The target is the histidine phosphotransferase ChpT from Paracoccaceae: MYGEMDLDGLIGSRICHDLISPLGAIGNGVELLSMAGLPDIPELTLISESVDNANARIRFFRIAFGAAQEGSRIGHSELRSVLADLYRGNRLIVEWRVQQDVDRAEAKLAFLALQCLESALPWGGRVKVTLTDDRWNLFSTADRLKVDVPLWEMLTNPRSVAPVQPSNVHFALIHPAASKLGRRVATSIGDTSVSISF

The starting binder is a nanobody: QVQLQESGGGLVQAGGSLRLSCAASGTIVSINARGWYRQAPGKERELVAGIFRDGGTYYADSVKGRFTISRDNAKNTVYLQMNSLKPEDTAVYYCAVLIRDRGTGRRYRDYWGQGTQVTVSS

A model of the two together, with the target as the first chain:
């Protein structure tokens, strides 16, 4: 029995899958140069760090935008590793406090929600992610927030429509992903805090 | 702190085979690559074979088709199967690992074994 086709997710999965291999090959090439005795010069450091960042971003995108097959699960150590690599040195600090394996589709929704929070914290901040009694909570704090109200209304109001760009498409993806899970998204926006739960 | 121990070296006749092993112990976090190097008398140490985190491999031209690198991640061990050995393969063989050192400004920190002698007689 096939589930309904998730063409958008399949396209995301394909793009991410097809990029992982060439990025891996570039990373291996840099490692080979080091193994063959090339001096540790700043140019190699820049290339190596750029490849690491690209790999982390592709792995994140595969989870956030890729297809999430019903019943499939993902390990918490993998989720923590992706986030650690992606946010290393970033002004946004992400504390992933989920210590159990989770439903792959729930991880997708959590990562989409994390992108929404990141959009509200362009000057940095802290995000804490928990899963307690089958309820996800992503709670963020920062000295300064940037909340685009029309975009945030789309998270909880399916009749709310705002134009999206590639850089904020994650706002349009939240409600469909939550609906597939039978979950309701709730938000809370304060002066120095913003949260998403589902 | 990674410690490496090579084994499997010895004396073999030309055309023979040997299998080298390198077991890693200690705090093993985020090994990026593992390699086998060799140093013949009067020569500089050279990379012979490498295996990357993703399982991809590299071989020096002088050993392609004769040597195979492999790993067992559960045992933290890397192997070098050396077939069709020639007298010019005589060397001390070293195992090394590369670990990304992100906190010190160095790109990689390498750890080396003490080496194992391989002697190929005519």
């Amino acid at each position: 029995m096939y589930g309904e086709m998730d063409l958008d997710g399949l396209i995301g999965s394909r793009i991410c899958h097809d990029l992982i291999s060439p990025l891996g090959a570039i990373g291996n090439g840099v490692e080979l140069l080091s193994m063959a005795g090339l001096p540790d010069i700043p140019e190699l450091t820049l290339i190596s760090e750029s490849v690491d960042n690209a790999n982390a971003r592709i792995r994140f995108f595969r989870i956030a935008f890729g297809a999430a097959q019903e019943g499939s699960r993902i390990g918490h150590s993998e989720l923590r590793s992706v986030l650690a690599d992606l946010y290393r040195g970033n002004r946004l600090i992400v504390e992933w406090r989920v210590q159990q394996d989770v439903d792959r589709a729930e991880a997708k929704l959590a990562f989409l929600a994390l992108q929404c929070l990141e959009s509200a914290l362009p000057w940095g901040g802290r995000v804490k992610v928990t899963l307690t009694d089958d309820r996800w909570n992503l709670f963020s704090t920062a000295d300064r927030l940037k909340v685009d109200v029309p975009l945030w209304e789309m998270l909880t109001n399916p009749r709310s429509v705002a134009p999206v760009q590639p850089s904020n498409v994650h706002f349009a993806l939240i409600h469909p992903a939550a609906s597939k899970l039978g979950r309701r998204v709730a938000t809370s926006i304060g002066d120095t805090s913003v949260s998403i739960s589902f | 702190q990674v410690q490496l121990q090579e084994s499997g070296g010895g004396l073999v006749q030309a055309g023979g085979s040997l299998r080298l092993s390198c077991a890693a112990s200690g705090t093993i976090v985020s090994i990026n690559a593992r390699g086998w190097y060799r140093q013949a008398p009067g020569k500089e140490r050279e990379l012979v074979a490498g295996i990357f985190r993703d399982g991809g491999t590299y071989y020096a031209d002088s050993v392609k088709g004769r040597f195979t690198i492999s790993r067992d991640n559960a045992k933290n061990t890397v192997y070098l199967q050396m077939n069709s050995l020639k007298p010019e393969d005589t060397a001390v063989y070293y195992c090394a690992v590369l670990i990304r050192d992100r906190g010190t400004g160095r790109r990689y920190r390498d750890y080396w074994g003490q080496g194992t002698q391989v002697t190929v007689s005519s």

The site is largely helical, with the target's hydrophobic L32 and M35 set among polar and acidic groups. In the binder, numbered sequentially rather than by an antibody scheme, A33, Y37, L47 and L98 gather around target M35. F52 and Y58 of CDR2 cover target L32, while CDR3 arginines reach target D40 and D52. All structures and binding outcomes here are computed; none comes from measurement.

## Step 1: Two CDR3 positions

With G103A and R107K in the binder, predicted binding is improved. Position 103 makes no lasting contact either way. R107 hydrogen-bonds to target S34 and D40 and lies against L44 and S48, whereas lysine simply rests on D40. The contacts do not readily explain the gain, but both swaps enter the current lead.

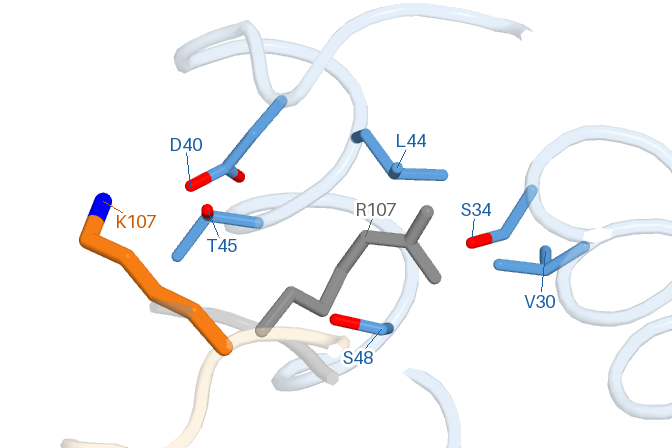
R107K near target S34, D40, L44 and S48, with the old side chain gray, the new one orange and target residues blue. Throughout, dashed lines are the polar contacts of just the one model drawn; the text goes by what most predictions agree on, which may be fewer bonds.

## Step 2: Lysine and valine

A33K in CDR1 and D54V in CDR2 are predicted to weaken binding greatly, and no reliable complex emerges. In the lead, A33 touches target M35 and D54 hydrogen-bonds to target N28. Lysine may crowd the methionine, while valine's side chain cannot hydrogen-bond.

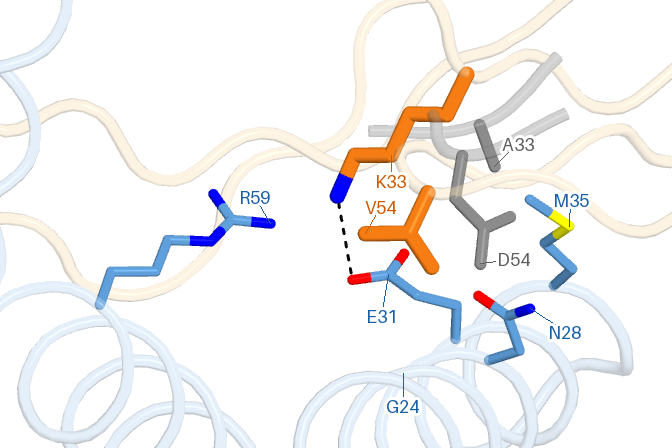
D54V and A33K, with target N28, E31 and M35.

## Step 3: Redistributing tyrosines

The combination of D54Y, Y58D and Y108S comes out behind in the prediction. Y54 adds contacts with target G24, G27, D52 and N55, and D58 still meets target L32. Serine, however, gives up the packing of Y108 against target V30, E31, S34 and L44. Losing two rings may outweigh gaining one.

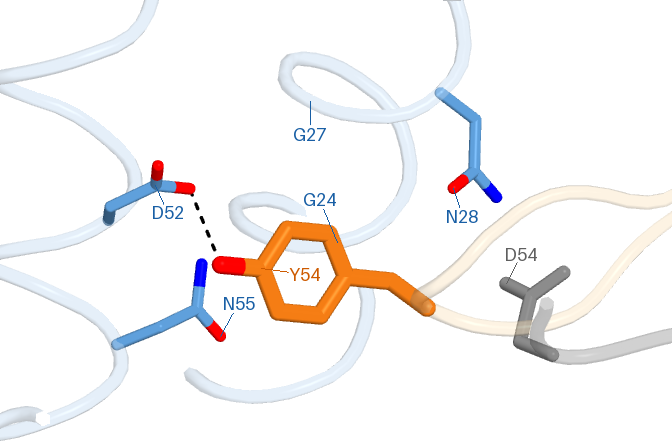
D54Y among target G24, G27, N28, D52 and N55.

## Step 4: Positions 50, 52 and 108

After G50I, F52L and Y108N, the modelled interaction gets much weaker, with no dependable placement of the binder. The lead's F52 lies across target N28, E31 and L32, and its Y108 covers a neighboring patch. Removing both rings probably costs packing, and isoleucine may not fit where G50 grazes target M35.

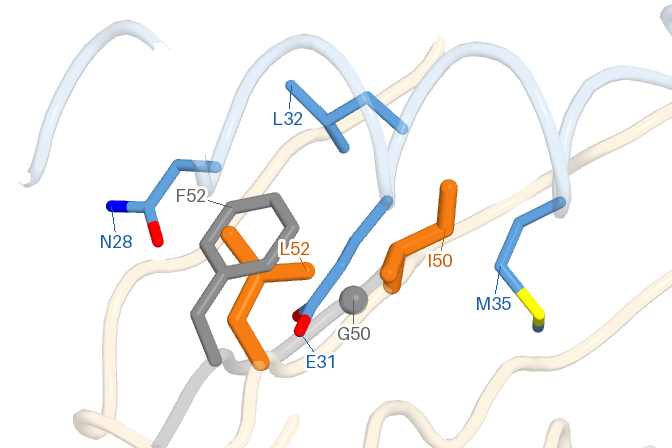
F52L and G50I beside target N28, E31, L32 and M35.

## Step 5: CDR1 and position 107

I31T, R34M and K107R leave predicted binding essentially unchanged, so the current lead stays. Position 31 remains out of steady contact, and position 34 only skims target M35 with either side chain. The restored arginine loses lysine's contact with target D40 without recovering its original bonds, suggesting that these were not essential.

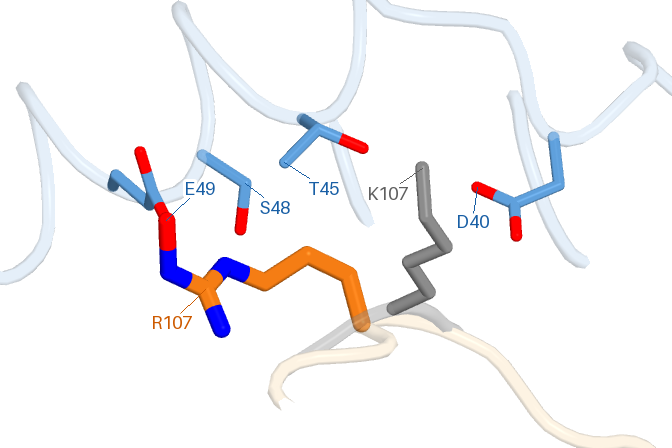
K107R near target D40, T45, S48 and E49.

## Step 6: A ring and two arginines

Together, F52N, R100T and R106W are expected to hurt badly. The variant has no trustworthy bound arrangement. Asparagine would offer less surface to target L32, and threonine cannot reproduce the salt bridge from R100 to target D52. R106 has no stable contact to lose.

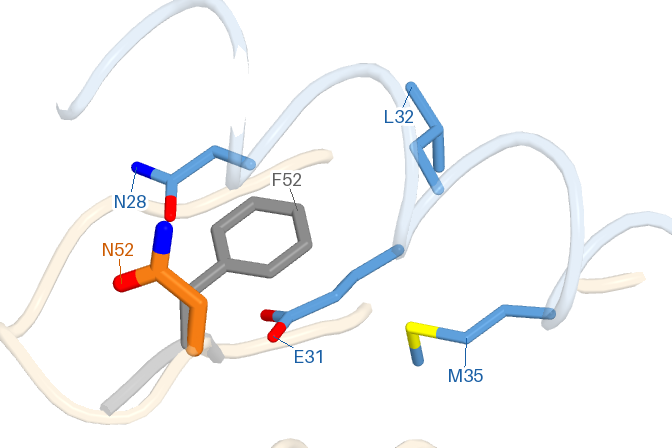
F52N laid onto the earlier design's pose, with target N28, E31, L32 and M35.

## Step 7: Charges across the loops

Predicted binding is sharply reduced by A33D, Y58R and R109S, and the binder's position becomes uncertain. A33 and Y58 normally meet target M35 and L32, respectively, so placing charges against these hydrophobic groups is a plausible cause. R109 makes no persistent contact in the lead.

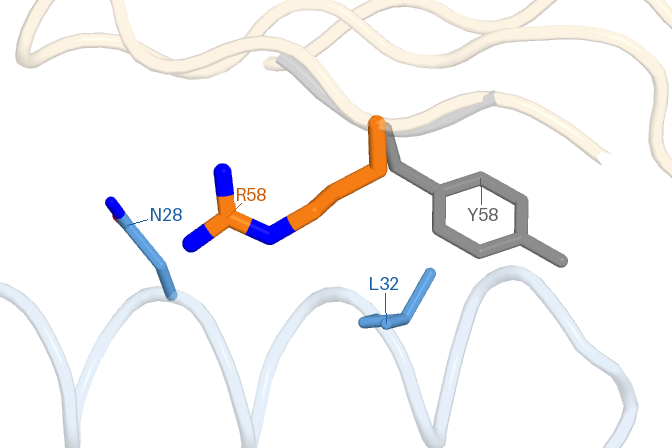
Y58R superimposed on the earlier design's pose, beside target N28 and L32.

## Step 8: Positions 54, 100 and 102

With D54N, R100K and R102Y, the modelled interaction gets stronger. N54 keeps the hydrogen bond to target N28 while shedding a negative charge, which may suit this acidic site. K100 preserves the salt bridge to target D52 and hydrogen-bonds to S48. Y102 leans on target R88, whereas the lead's R102 has no steady partner.

Nearby, binder R53 gains a backbone hydrogen bond to target E31 as binder N32 loses its bond there. All three swaps are carried forward, their individual shares unknown.

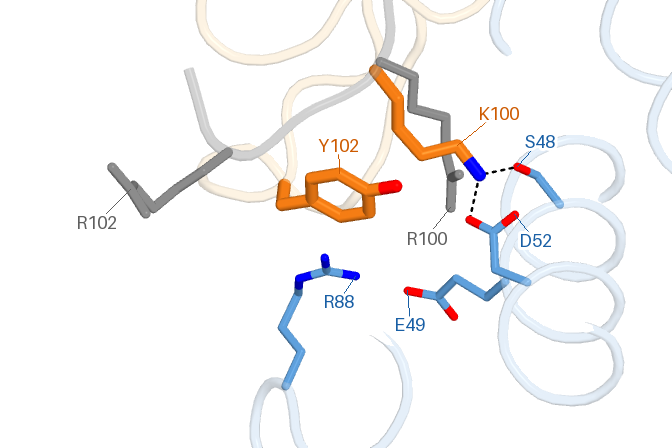
R100K and R102Y with target S48, E49, D52 and R88.

## Step 9: Glutamine and tyrosine

F52Q and K100Y come out far behind in the prediction, yielding no credible complex. The lead's F52 now spans target N28, E31, L32 and M35, a surface that polar glutamine probably covers poorly. Tyrosine at 100 also removes the charge that pairs with target D52.

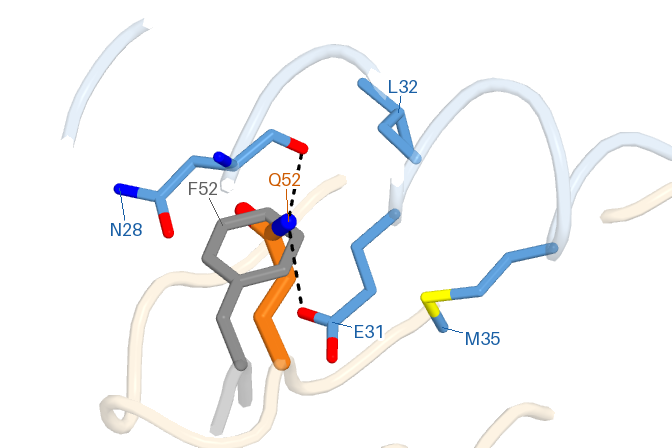
F52Q facing target N28, E31, L32 and M35.

## Step 10: Two smaller residues

Pairing A33G with F52L is predicted to weaken binding severely, and the bound geometry is unresolved. Glycine deletes the methyl group that touches target E31 and M35. Leucine keeps position 52 hydrophobic, so a flat ring may matter there, although the two effects cannot be separated.

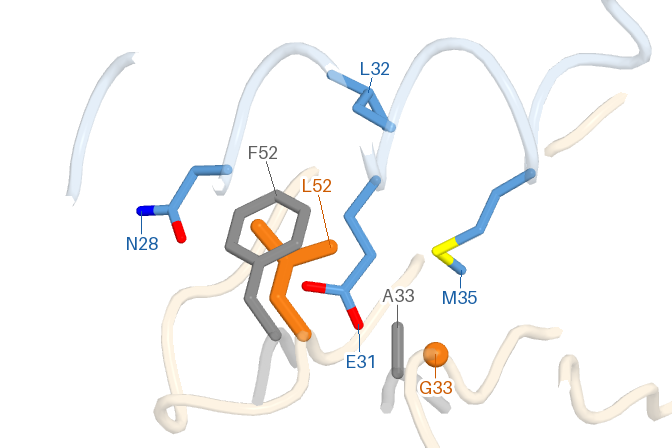
F52L and A33G near target N28, E31, L32 and M35.

## Step 11: Positions 106 and 108

R106G and Y108F are predicted to strengthen binding, and both join the current lead. Glycine gives up arginine's packing against target E49 but removes a positive charge near target R88, probably easing repulsion.

Just before the swap, Y108 touches target S34 and hydrogen-bonds to S48. Lacking the hydroxyl, F108 nestles among target V30, E31, S34, L44 and S48, with a backbone hydrogen bond to D40. This partly hydrophobic patch may prefer the plainer ring. Binder K100 also gains a salt bridge to target E49, and binder N32 regains its bond to target E31.

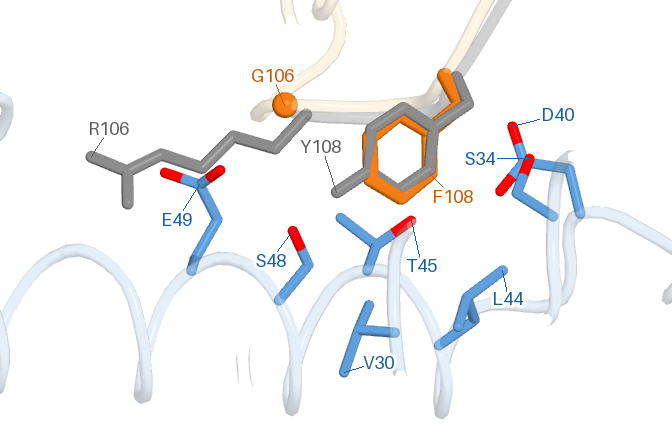
Y108F and R106G with target V30, S34, D40, L44, S48 and E49.

## Step 12: CDR1 and CDR2 together

N32K, G50H and N54S make the modelled interaction far weaker, leaving no convincing fit. The two asparagines being replaced hydrogen-bond to target E31 and N28, and their substitutes differ in reach. Histidine may also need more room than G50 has beside target M35.

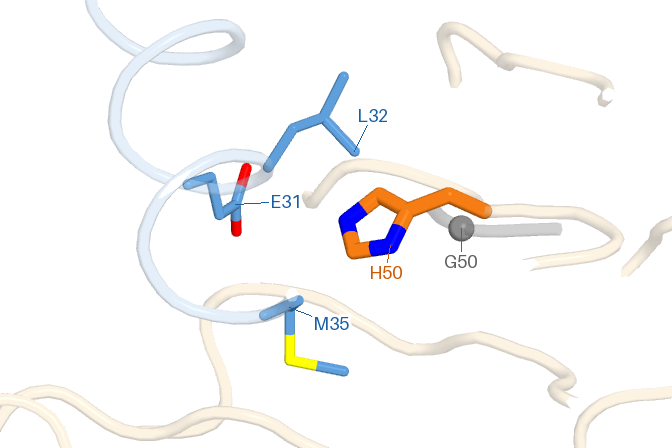
G50H beside target E31, L32 and M35.

## Step 13: Lysine and leucine

With G50K and F108L, predicted binding is greatly reduced, and the binder cannot be placed reliably. Lysine would bring bulk and charge close to target M35. Leucine may fill the patch around target V30 and L44 less completely than F108 does.

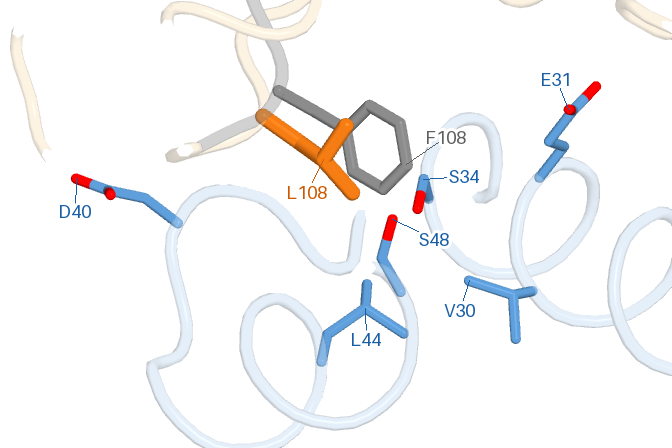
F108L among target V30, E31, S34, D40, L44 and S48.

## Step 14: Two hydroxyl groups

The swaps F52Y and F108S are expected to hurt considerably. Y52 retains the same target neighbors as phenylalanine, but S108 abandons the ring's patch and merely brushes target D40. Binder N32 and L98 also lose contact with target E31. This points toward position 108 without clearing the tyrosine.

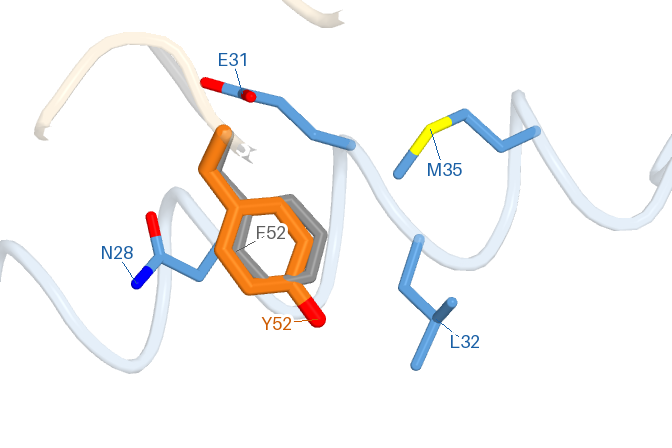
F52Y against target N28, E31, L32 and M35.

## Step 15: One swap in each loop

A variant carrying R34L, R53D and F108N falls far behind in the prediction and has no well-defined binding mode. In the lead, R53 forms salt bridges with target D52 and D85, which aspartate would probably repel. Asparagine removes the ring at 108 as well, while R34 has only a glancing contact with target M35 to lose.

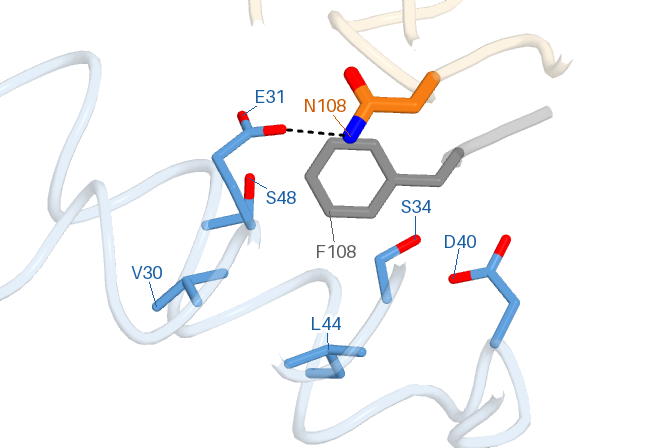
F108N with target V30, E31, S34, D40, L44 and S48.

## Step 16: Three larger residues

N54Q, G106E and F108W leave predicted binding much reduced. Glutamine loses the hydrogen bond to target N28, and E106 finds no steady partner, perhaps because target E49 repels it. Tryptophan keeps only target E31 and S34 from phenylalanine's contacts, suggesting that it is too large to settle in the same way.

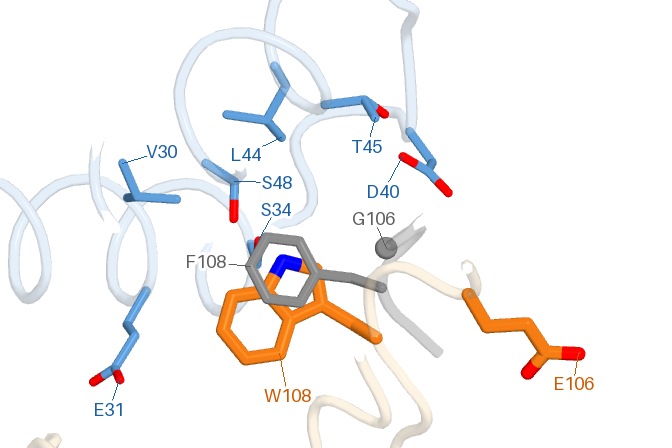
F108W and G106E near target V30, E31, S34, L44 and T45.

## The resulting design

The best design carries D54N, R100K, R102Y, G103A, R106G, R107K and Y108F: QVQLQESGGGLVQAGGSLRLSCAASGTIVSINARGWYRQAPGKERELVAGIFRNGGTYYADSVKGRFTISRDNAKNTVYLQMNSLKPEDTAVYYCAVLIKDYATGGKFRDYWGQGTQVTVSS

Its predicted binding is greatly improved over the start, with moderate confidence in the modelled interface.

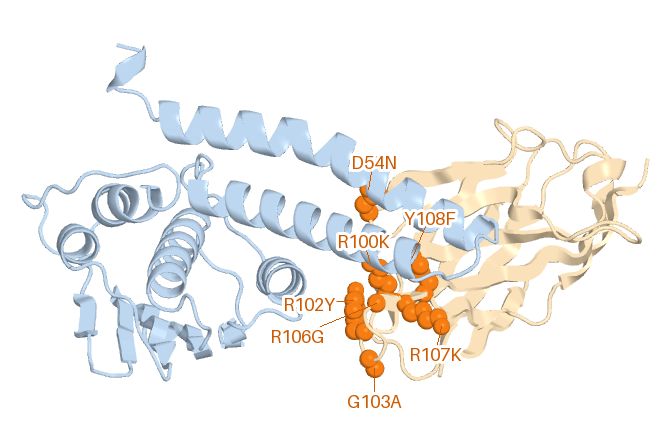
The whole final complex, with the target pale blue, the binder pale orange and side chains that differ from the start as orange spheres.

The predictions favor phenylalanines at binder positions 52 and 108, the first over target L32 and M35, the second against V30 and L44. They also favor small residues at binder 33 and 50, beside target M35, and tyrosine at binder 58. Around this core, binder R53 and K100 complement the target's acidic groups, binder N32 and N54 supply hydrogen bonds, and neutral Y102 and G106 appear to suit the neighborhood of target R88.

Because the swaps come in groups, these preferences remain inferences. The predictions argue against replacing either phenylalanine, adding bulk or charge beside target L32 and M35, and removing the positive charges that face target D52.